# Editing a nanobody against a Rhodospirillaceae HPt domain-containing protein

Target sequence: MWSSGRLEMDKITMANDPQDLSQKLAHLQAKYIAQFESRFDNITAALELLQGQNSLEDKAEGLKTLEYLTHKLAGSGATYGFPEITLAAKKIERACLQIKKTGQTLSTKDYDQLVLLVQDLAEAKPEN

Starting nanobody: QVQLQESGGGLEQAGDSLRLSCAASGLTLSRYVMGWFRQAPGKEREFVAYIILFINSTYYTNSVKGRFTISRDNAKNTVYLQMNSLKPEDTAVYYCARIRNLRLVDSLEGSDYWGQGTQVTVSS

Predicted complex (target, then binder):
Amino acid sequence: MWSSGRLEMDKITMANDPQDLSQKLAHLQAKYIAQFESRFDNITAALELLQGQNSLEDKAEGLKTLEYLTHKLAGSGATYGFPEITLAAKKIERACLQIKKTGQTLSTKDYDQLVLLVQDLAEAKPEN
Amino acid sequence: QVQLQESGGGLEQAGDSLRLSCAASGLTLSRYVMGWFRQAPGKEREFVAYIILFINSTYYTNSVKGRFTISRDNAKNTVYLQMNSLKPEDTAVYYCARIRNLRLVDSLEGSDYWGQGTQVTVSS
């Protein structure tokens, strides 16, 4: 569902009427926020794979998926005018990369950190 | 403005059951970690249970494990605490709050949006 945010923003900035520009930006922003729910659901599904009862293979898949989804989300948030989403998503991505770098099994501390970072991402979305 | 409101407290006999509710406005609970806490007379507030609503994971302090169940109804934006096999030591004001730090559940600074609380009294 995500398109290139830079290309869409470039189309907006090339419009002649400032009011028309504002309406088009607002529409793209609303579309971005509407899609956030689905992206957040995918992020939480990835986080669910990290729970302690799950296999090492599921945890590795969850961590990989979580890193990927938050990387993608971080790359678009600021472009659509939601820098808090970009910042929160980057924190999750960085935590995933650090966990992978240590080569260790996901610890309870690592899991707790990721849970709270995902909560922070939920908070970064405007409520309306 | 975010508001949490606890309800469902009352006077019960030991062995009875009671269900507490924590209803939220201004906050979509399904995106957060929510906790139940209690404060008995003359004691510090203590952690009871939490639920990580976005992955439906729960945790309970040892004194309530097996007797209390935390659950949710997303459509009503409400979290519940089902309290079975009540004991006189469960007597307390029960609070719900959003947990901001899972390693600080024992302090006020680890949580926010505290409700006003609901009194549970269990007689022997």

The site on this bacterial protein is mostly helical. Its nonpolar residues F40, L47, V115, L116 and V118 lie among polar T44 and Q119 and acidic E37, E48, D112, D120 and E123.

All structures and changes in binding here come from computation, not measurement. Numbering runs sequentially along each chain. Edited residues belong to the nanobody, and their partners to the target. Each candidate is built from and compared with the working design, the best so far.

## S57Y + R103L

What happens when S57 in CDR2, which grazes the target's Q51, becomes tyrosine, and R103 in CDR3, which rests against K109, becomes leucine?

The candidate ranks far worse, and no reliable binding pose emerges. Tyrosine may crowd the edge of the site, or leucine may suit its charged surroundings poorly.

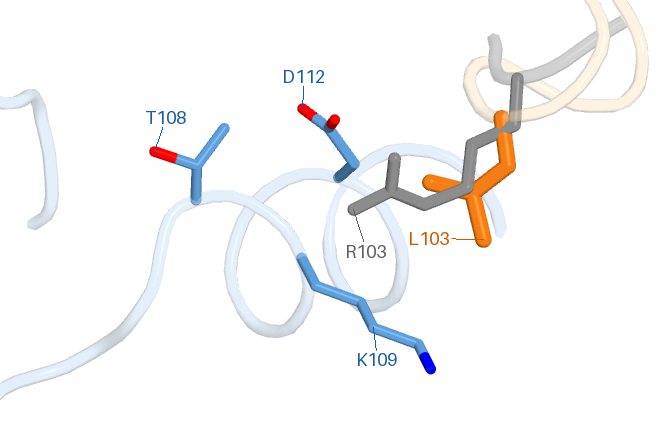
R103L near the target's T108, K109 and D112, with the old side chain gray, the new one orange and target residues blue. In every panel, a dashed line is a polar contact in that particular model; only those that persist from model to model count as bonds in the text.

## R98K + L102I

In CDR3, R98 forms a salt bridge with E123, and L102 lies against D112, V115 and L116. How do lysine and isoleucine compare?

The ranking hardly moves, so the working design stays. K98 keeps the positive charge and the bridge. I102 retains only D112, but the nanobody's N101 now reaches L116, perhaps compensating.

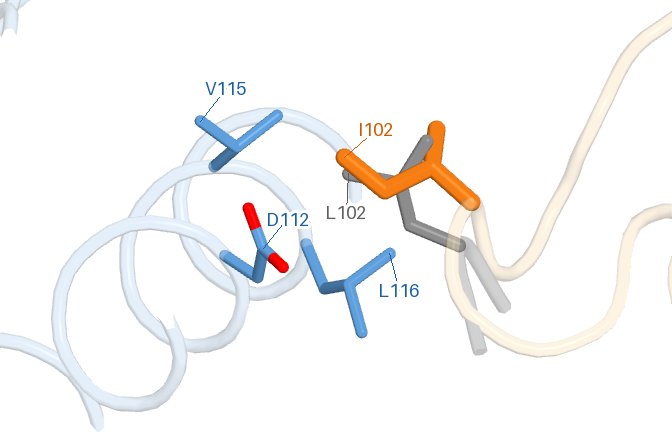
L102I beside the target's D112, V115 and L116.

## R31M + R103N

R31 in CDR1 pairs with E37 and touches A122, but sits near the target's like-charged K125. What if it becomes methionine while R103, against K109, becomes asparagine?

Predicted binding is much worse, with no trustworthy pose. Methionine removes the repulsion but cannot pair with E37, which may be the greater loss.

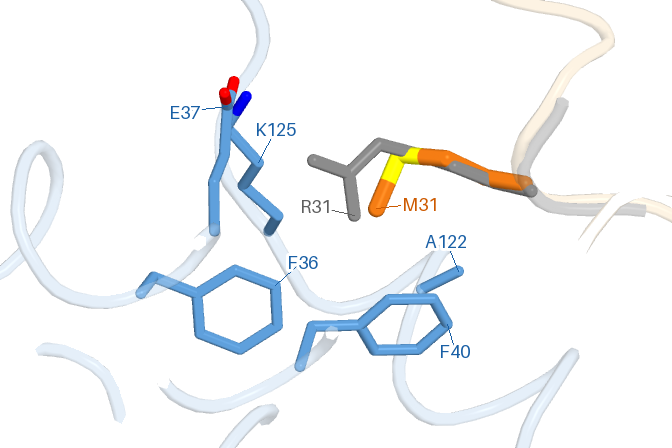
R31M among the target's F36, E37, F40, A122 and K125.

## L102Y + R103N

Suppose L102, lying on D112, V115 and L116, becomes tyrosine, and R103 beside K109 becomes asparagine. How does the interface respond?

The modelled interface improves, and this becomes the working design. Y102 keeps leucine's partners, and both new residues hydrogen-bond to the target's D112. The nanobody's R100 gains a backbone bond to Q119, though I55 leaves T44. Tyrosine plausibly fits because it combines a ring for nonpolar surface with a donor for the acid. N103 is evidently acceptable here, casting suspicion on M31 in the previous candidate.

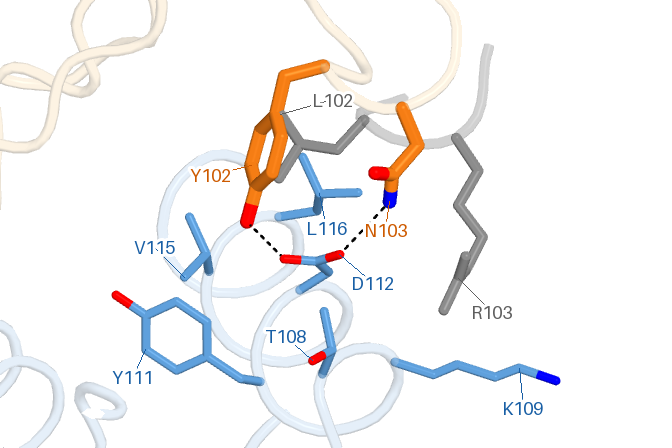
L102Y + R103N near the target's K109, D112, V115 and L116.

## Y102L + E109D

Y102 bonds to D112 and covers V115 and L116, while the nanobody's E109 has no lasting target contact. What do leucine and aspartate do in their places?

The interface deteriorates sharply in the model. L102 loses the hydrogen bond and V115, and the N103–D112 and R100–Q119 bonds go too, outweighing apparent gains from I55 against T44 and R100 with D120. D109 also stays clear of the target, making tyrosine's removal the likelier cause.

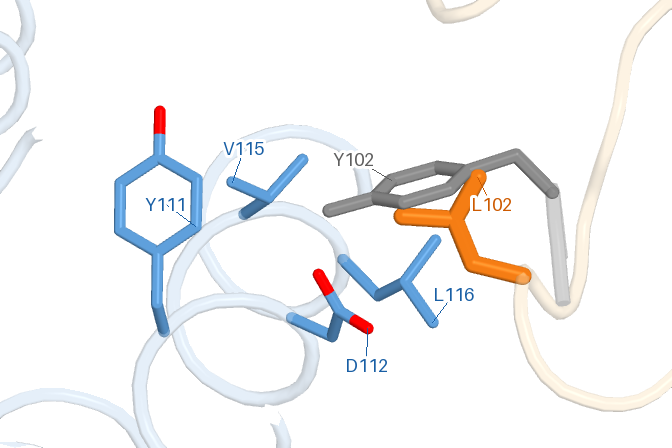
Y102L beside the target's Y111, D112, V115 and L116.

## Y32F + F54E

Y32 in CDR1 touches Q119, A122 and E123, and F54 in CDR2 nestles against T44, L47, V115, V118 and Q119. What comes of phenylalanine at 32 and glutamate at 54?

This candidate is predicted to bind far more weakly and cannot be placed with confidence. Burying a charge in a largely nonpolar patch is probably costly, although Y32's lost hydroxyl could also matter.

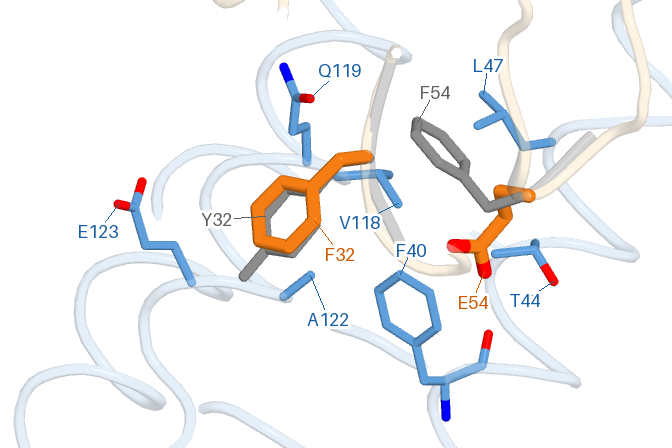
Y32F + F54E laid onto the earlier design's pose, near the target's F40, L47, V118, Q119 and E123.

## V33S + S57L

V33 in CDR1 touches Q119 and forms a backbone hydrogen bond with it, while S57 only brushes Q51. How do serine at 33 and leucine at 57 fare?

They rank much worse and yield no dependable pose. A backbone bond needs no particular side chain, but valine may hold the loop in position. Added bulk at 57 is another possible cause.

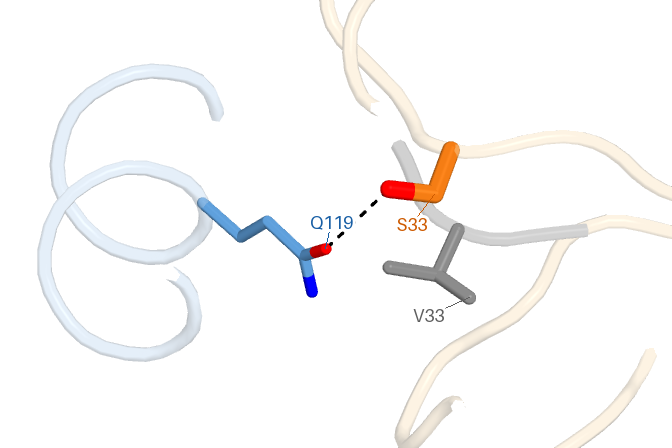
V33S beside the target's Q119.

## R31V + V33G

What if CDR1 takes two smaller residues, valine for R31 opposite E37 and glycine for V33 against Q119?

Predicted binding falls steeply, and the pose is uncertain. Valine cannot bond to E37, while glycine removes a side chain and may loosen the loop.

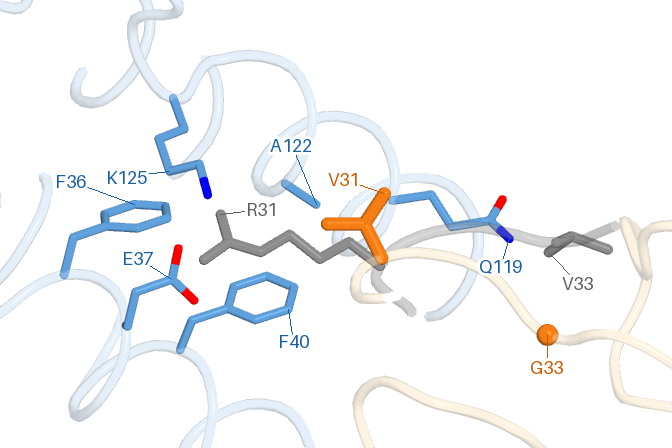
R31V + V33G near the target's E37, F40, Q119 and A122.

## V33A + I55M

V33 meets Q119, and I55 in CDR2 rests on L47 and E48. What follows from alanine at 33 and methionine at 55?

The ranking is far worse, again without a credible pose. Every smaller residue tried at 33 shares this result, suggesting that valine's bulk matters, though each comes with a second edit, here a more flexible chain at 55.

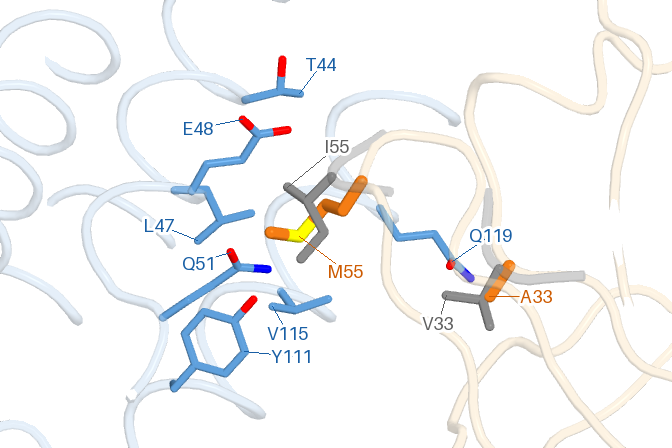
V33A + I55M near the target's L47, E48, V115 and Q119.

## R31L + R98K

R31 forms a salt bridge with E37, and R98 with E123. What changes with leucine and lysine, respectively?

The candidate is predicted to bind much worse. L31 and F54 reach the target's F40, but the E37 bridge, the Y32–Q119 contact and the N103–D112 bond vanish. The nanobody's own D112 also sits near the like-charged target residue E123. K98 keeps its bridge and was tolerated earlier, so losing E37 is the likelier problem.

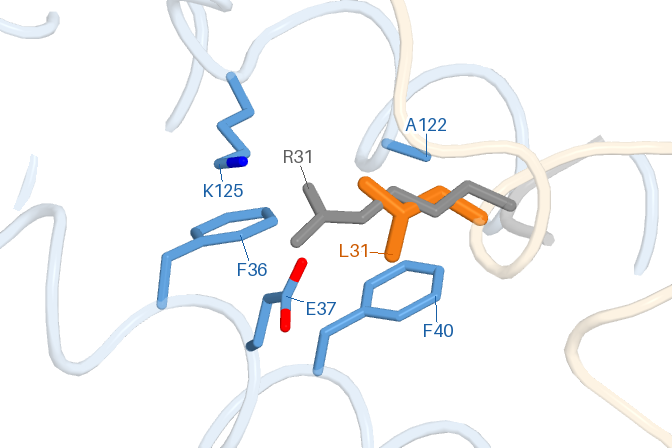
R31L among the target's E37, F40, A122 and K125.

## I55T + R100I

I55 leans on L47 and E48, and R100 in CDR3 has a backbone bond to Q119. What is the effect of threonine at 55 and isoleucine at 100?

The modelled interface deteriorates greatly. T55 loses L47, and I100 merely skims L116 and Q119. Although R98 now touches Q119, Y102 leaves V115 and both hydrogen bonds to the target's D112 disappear. Removing nonpolar bulk beside L47 and positive charge near the acids could both contribute.

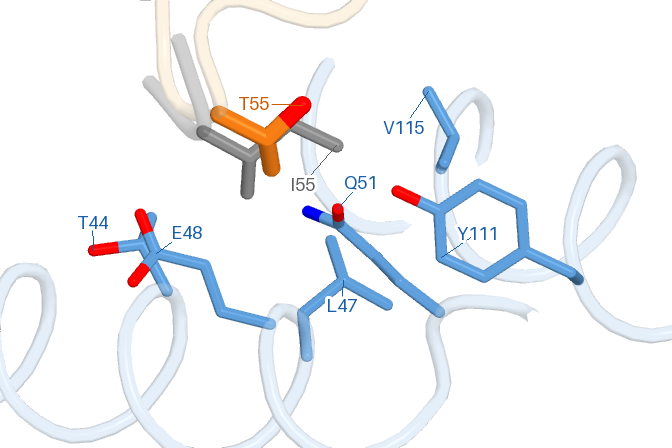
I55T near the target's T44, L47, E48 and V115.

## Y102L + S111A

How does leucine in place of Y102, the partner of D112, V115 and L116, combine with alanine for the nanobody's S111, which makes no steady contact?

Far weaker binding is predicted. L102 touches D112 and V115 without a hydrogen bond, and A111 stays off the target. I55 regains T44, but N103 loses its bond to D112, R100 its bond to Q119, and V33 its packing there. With two similar results from different companion edits, Y102 probably steadies its neighbors.

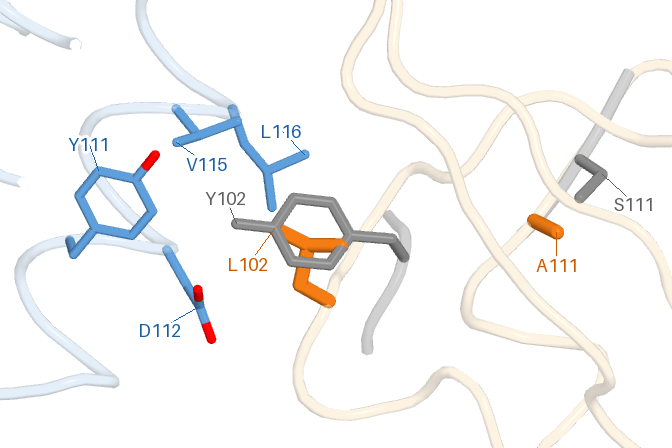
Y102L near the target's D112, V115 and L116.

## R31H + I55L

R31 pairs with E37 close to K125, and I55 sits on L47 and E48. What happens with histidine and leucine there?

The candidate is predicted to bind more tightly and becomes the working design. H31 hydrogen-bonds to E37 and lies against F40 and A122, while L55 adds V115. F54 also reaches F40, and R100 gains a salt bridge with D120. Mostly neutral histidine may satisfy E37 without repelling K125, and leucine's branching may fit better than isoleucine's. Their shares cannot be separated.

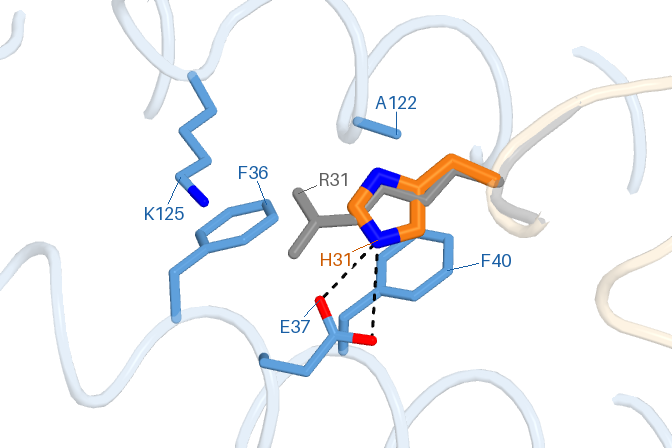
R31H among the target's F36, E37, F40, A122 and K125.

## H31R + N101D

H31 engages E37, F40 and A122, and N101 in CDR3 touches L116. What if arginine returns at 31 and aspartate enters at 101?

The result ranks far worse. R31 restores the salt bridge along with the proximity to K125, and D101 hardly reaches L116. R98 gains Q119, but the F54–F40 and L55–V115 contacts and the R100–Q119 bond are lost. Another negative charge facing this acidic helix may add to any cost of losing histidine.

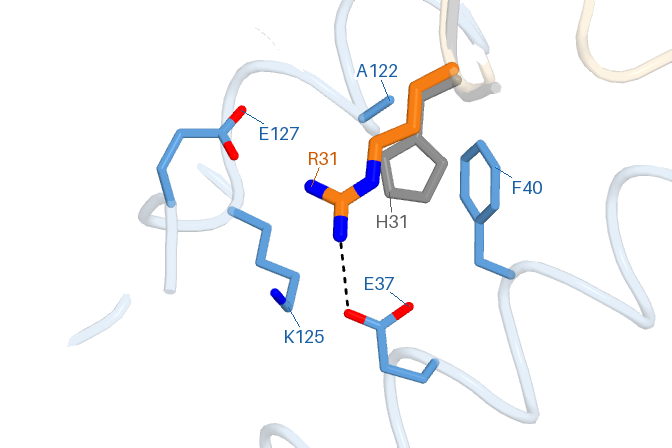
H31R near the target's E37, F40, A122 and K125.

## L55I + N103R

L55 contacts L47, E48 and V115, and N103 bonds to D112. How do the original isoleucine and arginine perform now?

Predicted binding is worse. R103 makes a salt bridge with the target's D112, yet I55 misses V115, and the Y32–E123, V33–Q119 and R100–D120 interactions drop away. One new ion pair apparently cannot offset a looser fit elsewhere.

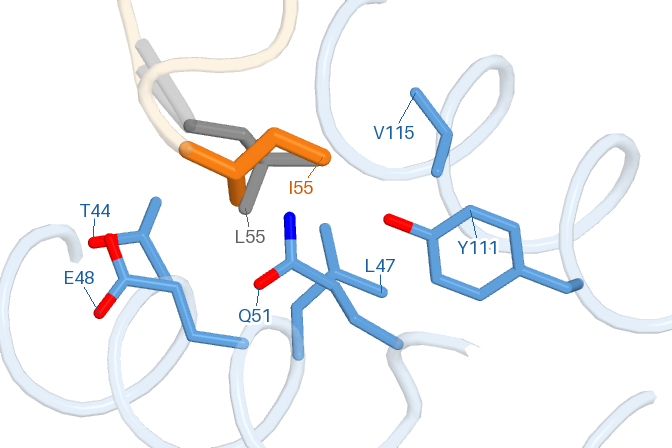
L55I near the target's L47, E48 and V115.

## Y32I + F54H

Y32 spans Q119, A122 and E123, while F54 fills the patch around F40, L47, V115 and V118. What do isoleucine at 32 and histidine at 54 bring?

They rank much worse, and no convincing pose is found. Histidine, like glutamate, may be too polar for this patch, but both candidates also remove Y32, leaving the cause open.

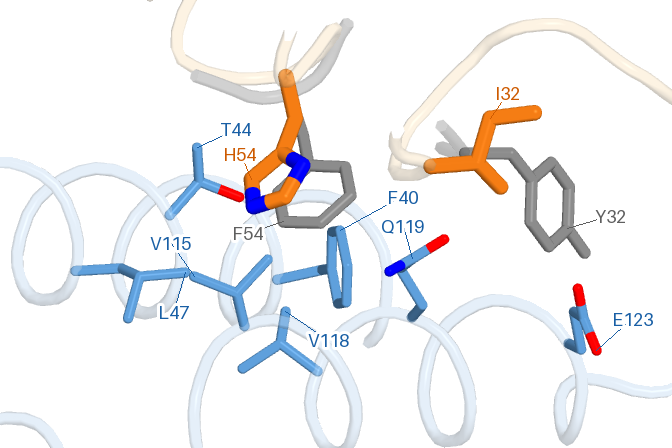
Y32I + F54H near the target's F40, L47, V115, Q119 and E123.

## Y32L + Y102K

What if Y32, on Q119, A122 and E123, becomes leucine, and Y102, on D112, V115 and L116, becomes lysine?

The modelled interface deteriorates markedly. L32 keeps only Q119, and K102 just grazes K109, D112, Q113 and L116. V33, L55 and R98 find new partners, but L55 leaves V115, N101 leaves L116, and R100 loses its Q119 bond. Flexible chains seem poor substitutes for these broad rings, even with a charge complementary to D112.

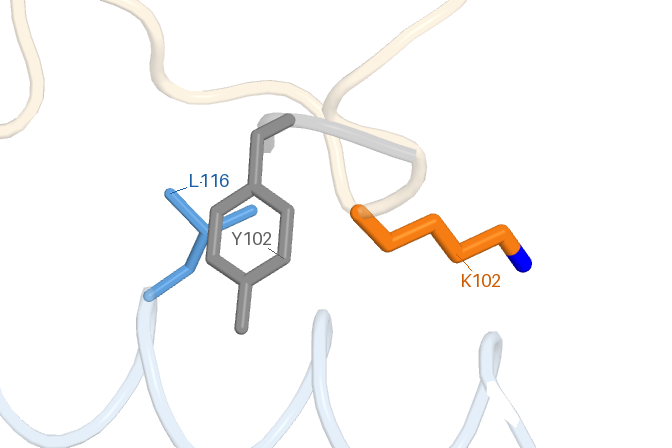
Y102K beside the target's L116, with the old binder laid onto the new pose.

## The overall best design

The best design carries R31H + I55L + L102Y + R103N. It ranks far better than the start, with a confidently predicted interface.

Final nanobody: QVQLQESGGGLEQAGDSLRLSCAASGLTLSHYVMGWFRQAPGKEREFVAYIILFLNSTYYTNSVKGRFTISRDNAKNTVYLQMNSLKPEDTAVYYCARIRNYNLVDSLEGSDYWGQGTQVTVSS

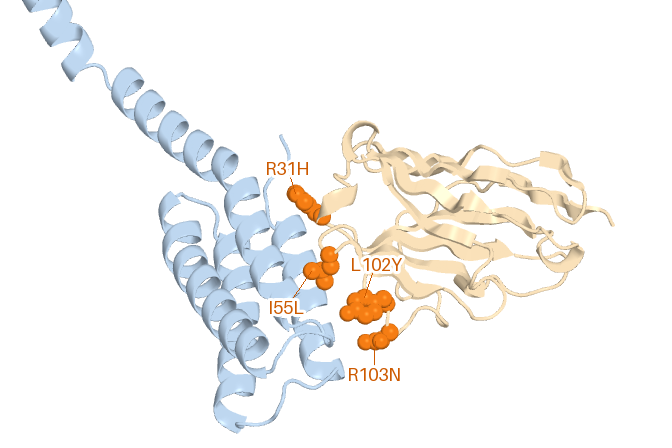
The final complex, with the target pale blue, the nanobody pale orange and side chains differing from the start as orange spheres.

## What this target wants from a binder

The predictions favor a nonpolar CDR2 core, with I52, F54 and L55 together covering the target's F40, L47, V115 and V118. The target's Q119 anchors backbone bonds with the nanobody's V33, I99 and R100, with Y32 alongside.

Around this core, they favor partners for the target's acids: histidine at 31 for E37, positive side chains at 98 and 100 for E123 and D120, and tyrosine at 102 with asparagine at 103 for D112. Y102 also covers V115 and L116.

They disfavor purely nonpolar residues at 31 or 100, smaller ones at 33, polar ones at 54 or 55, bulk at 57, an acid at 101 and replacing either tyrosine. Because every edit comes paired with another, these preferences remain inferences, best supported where different pairings agree.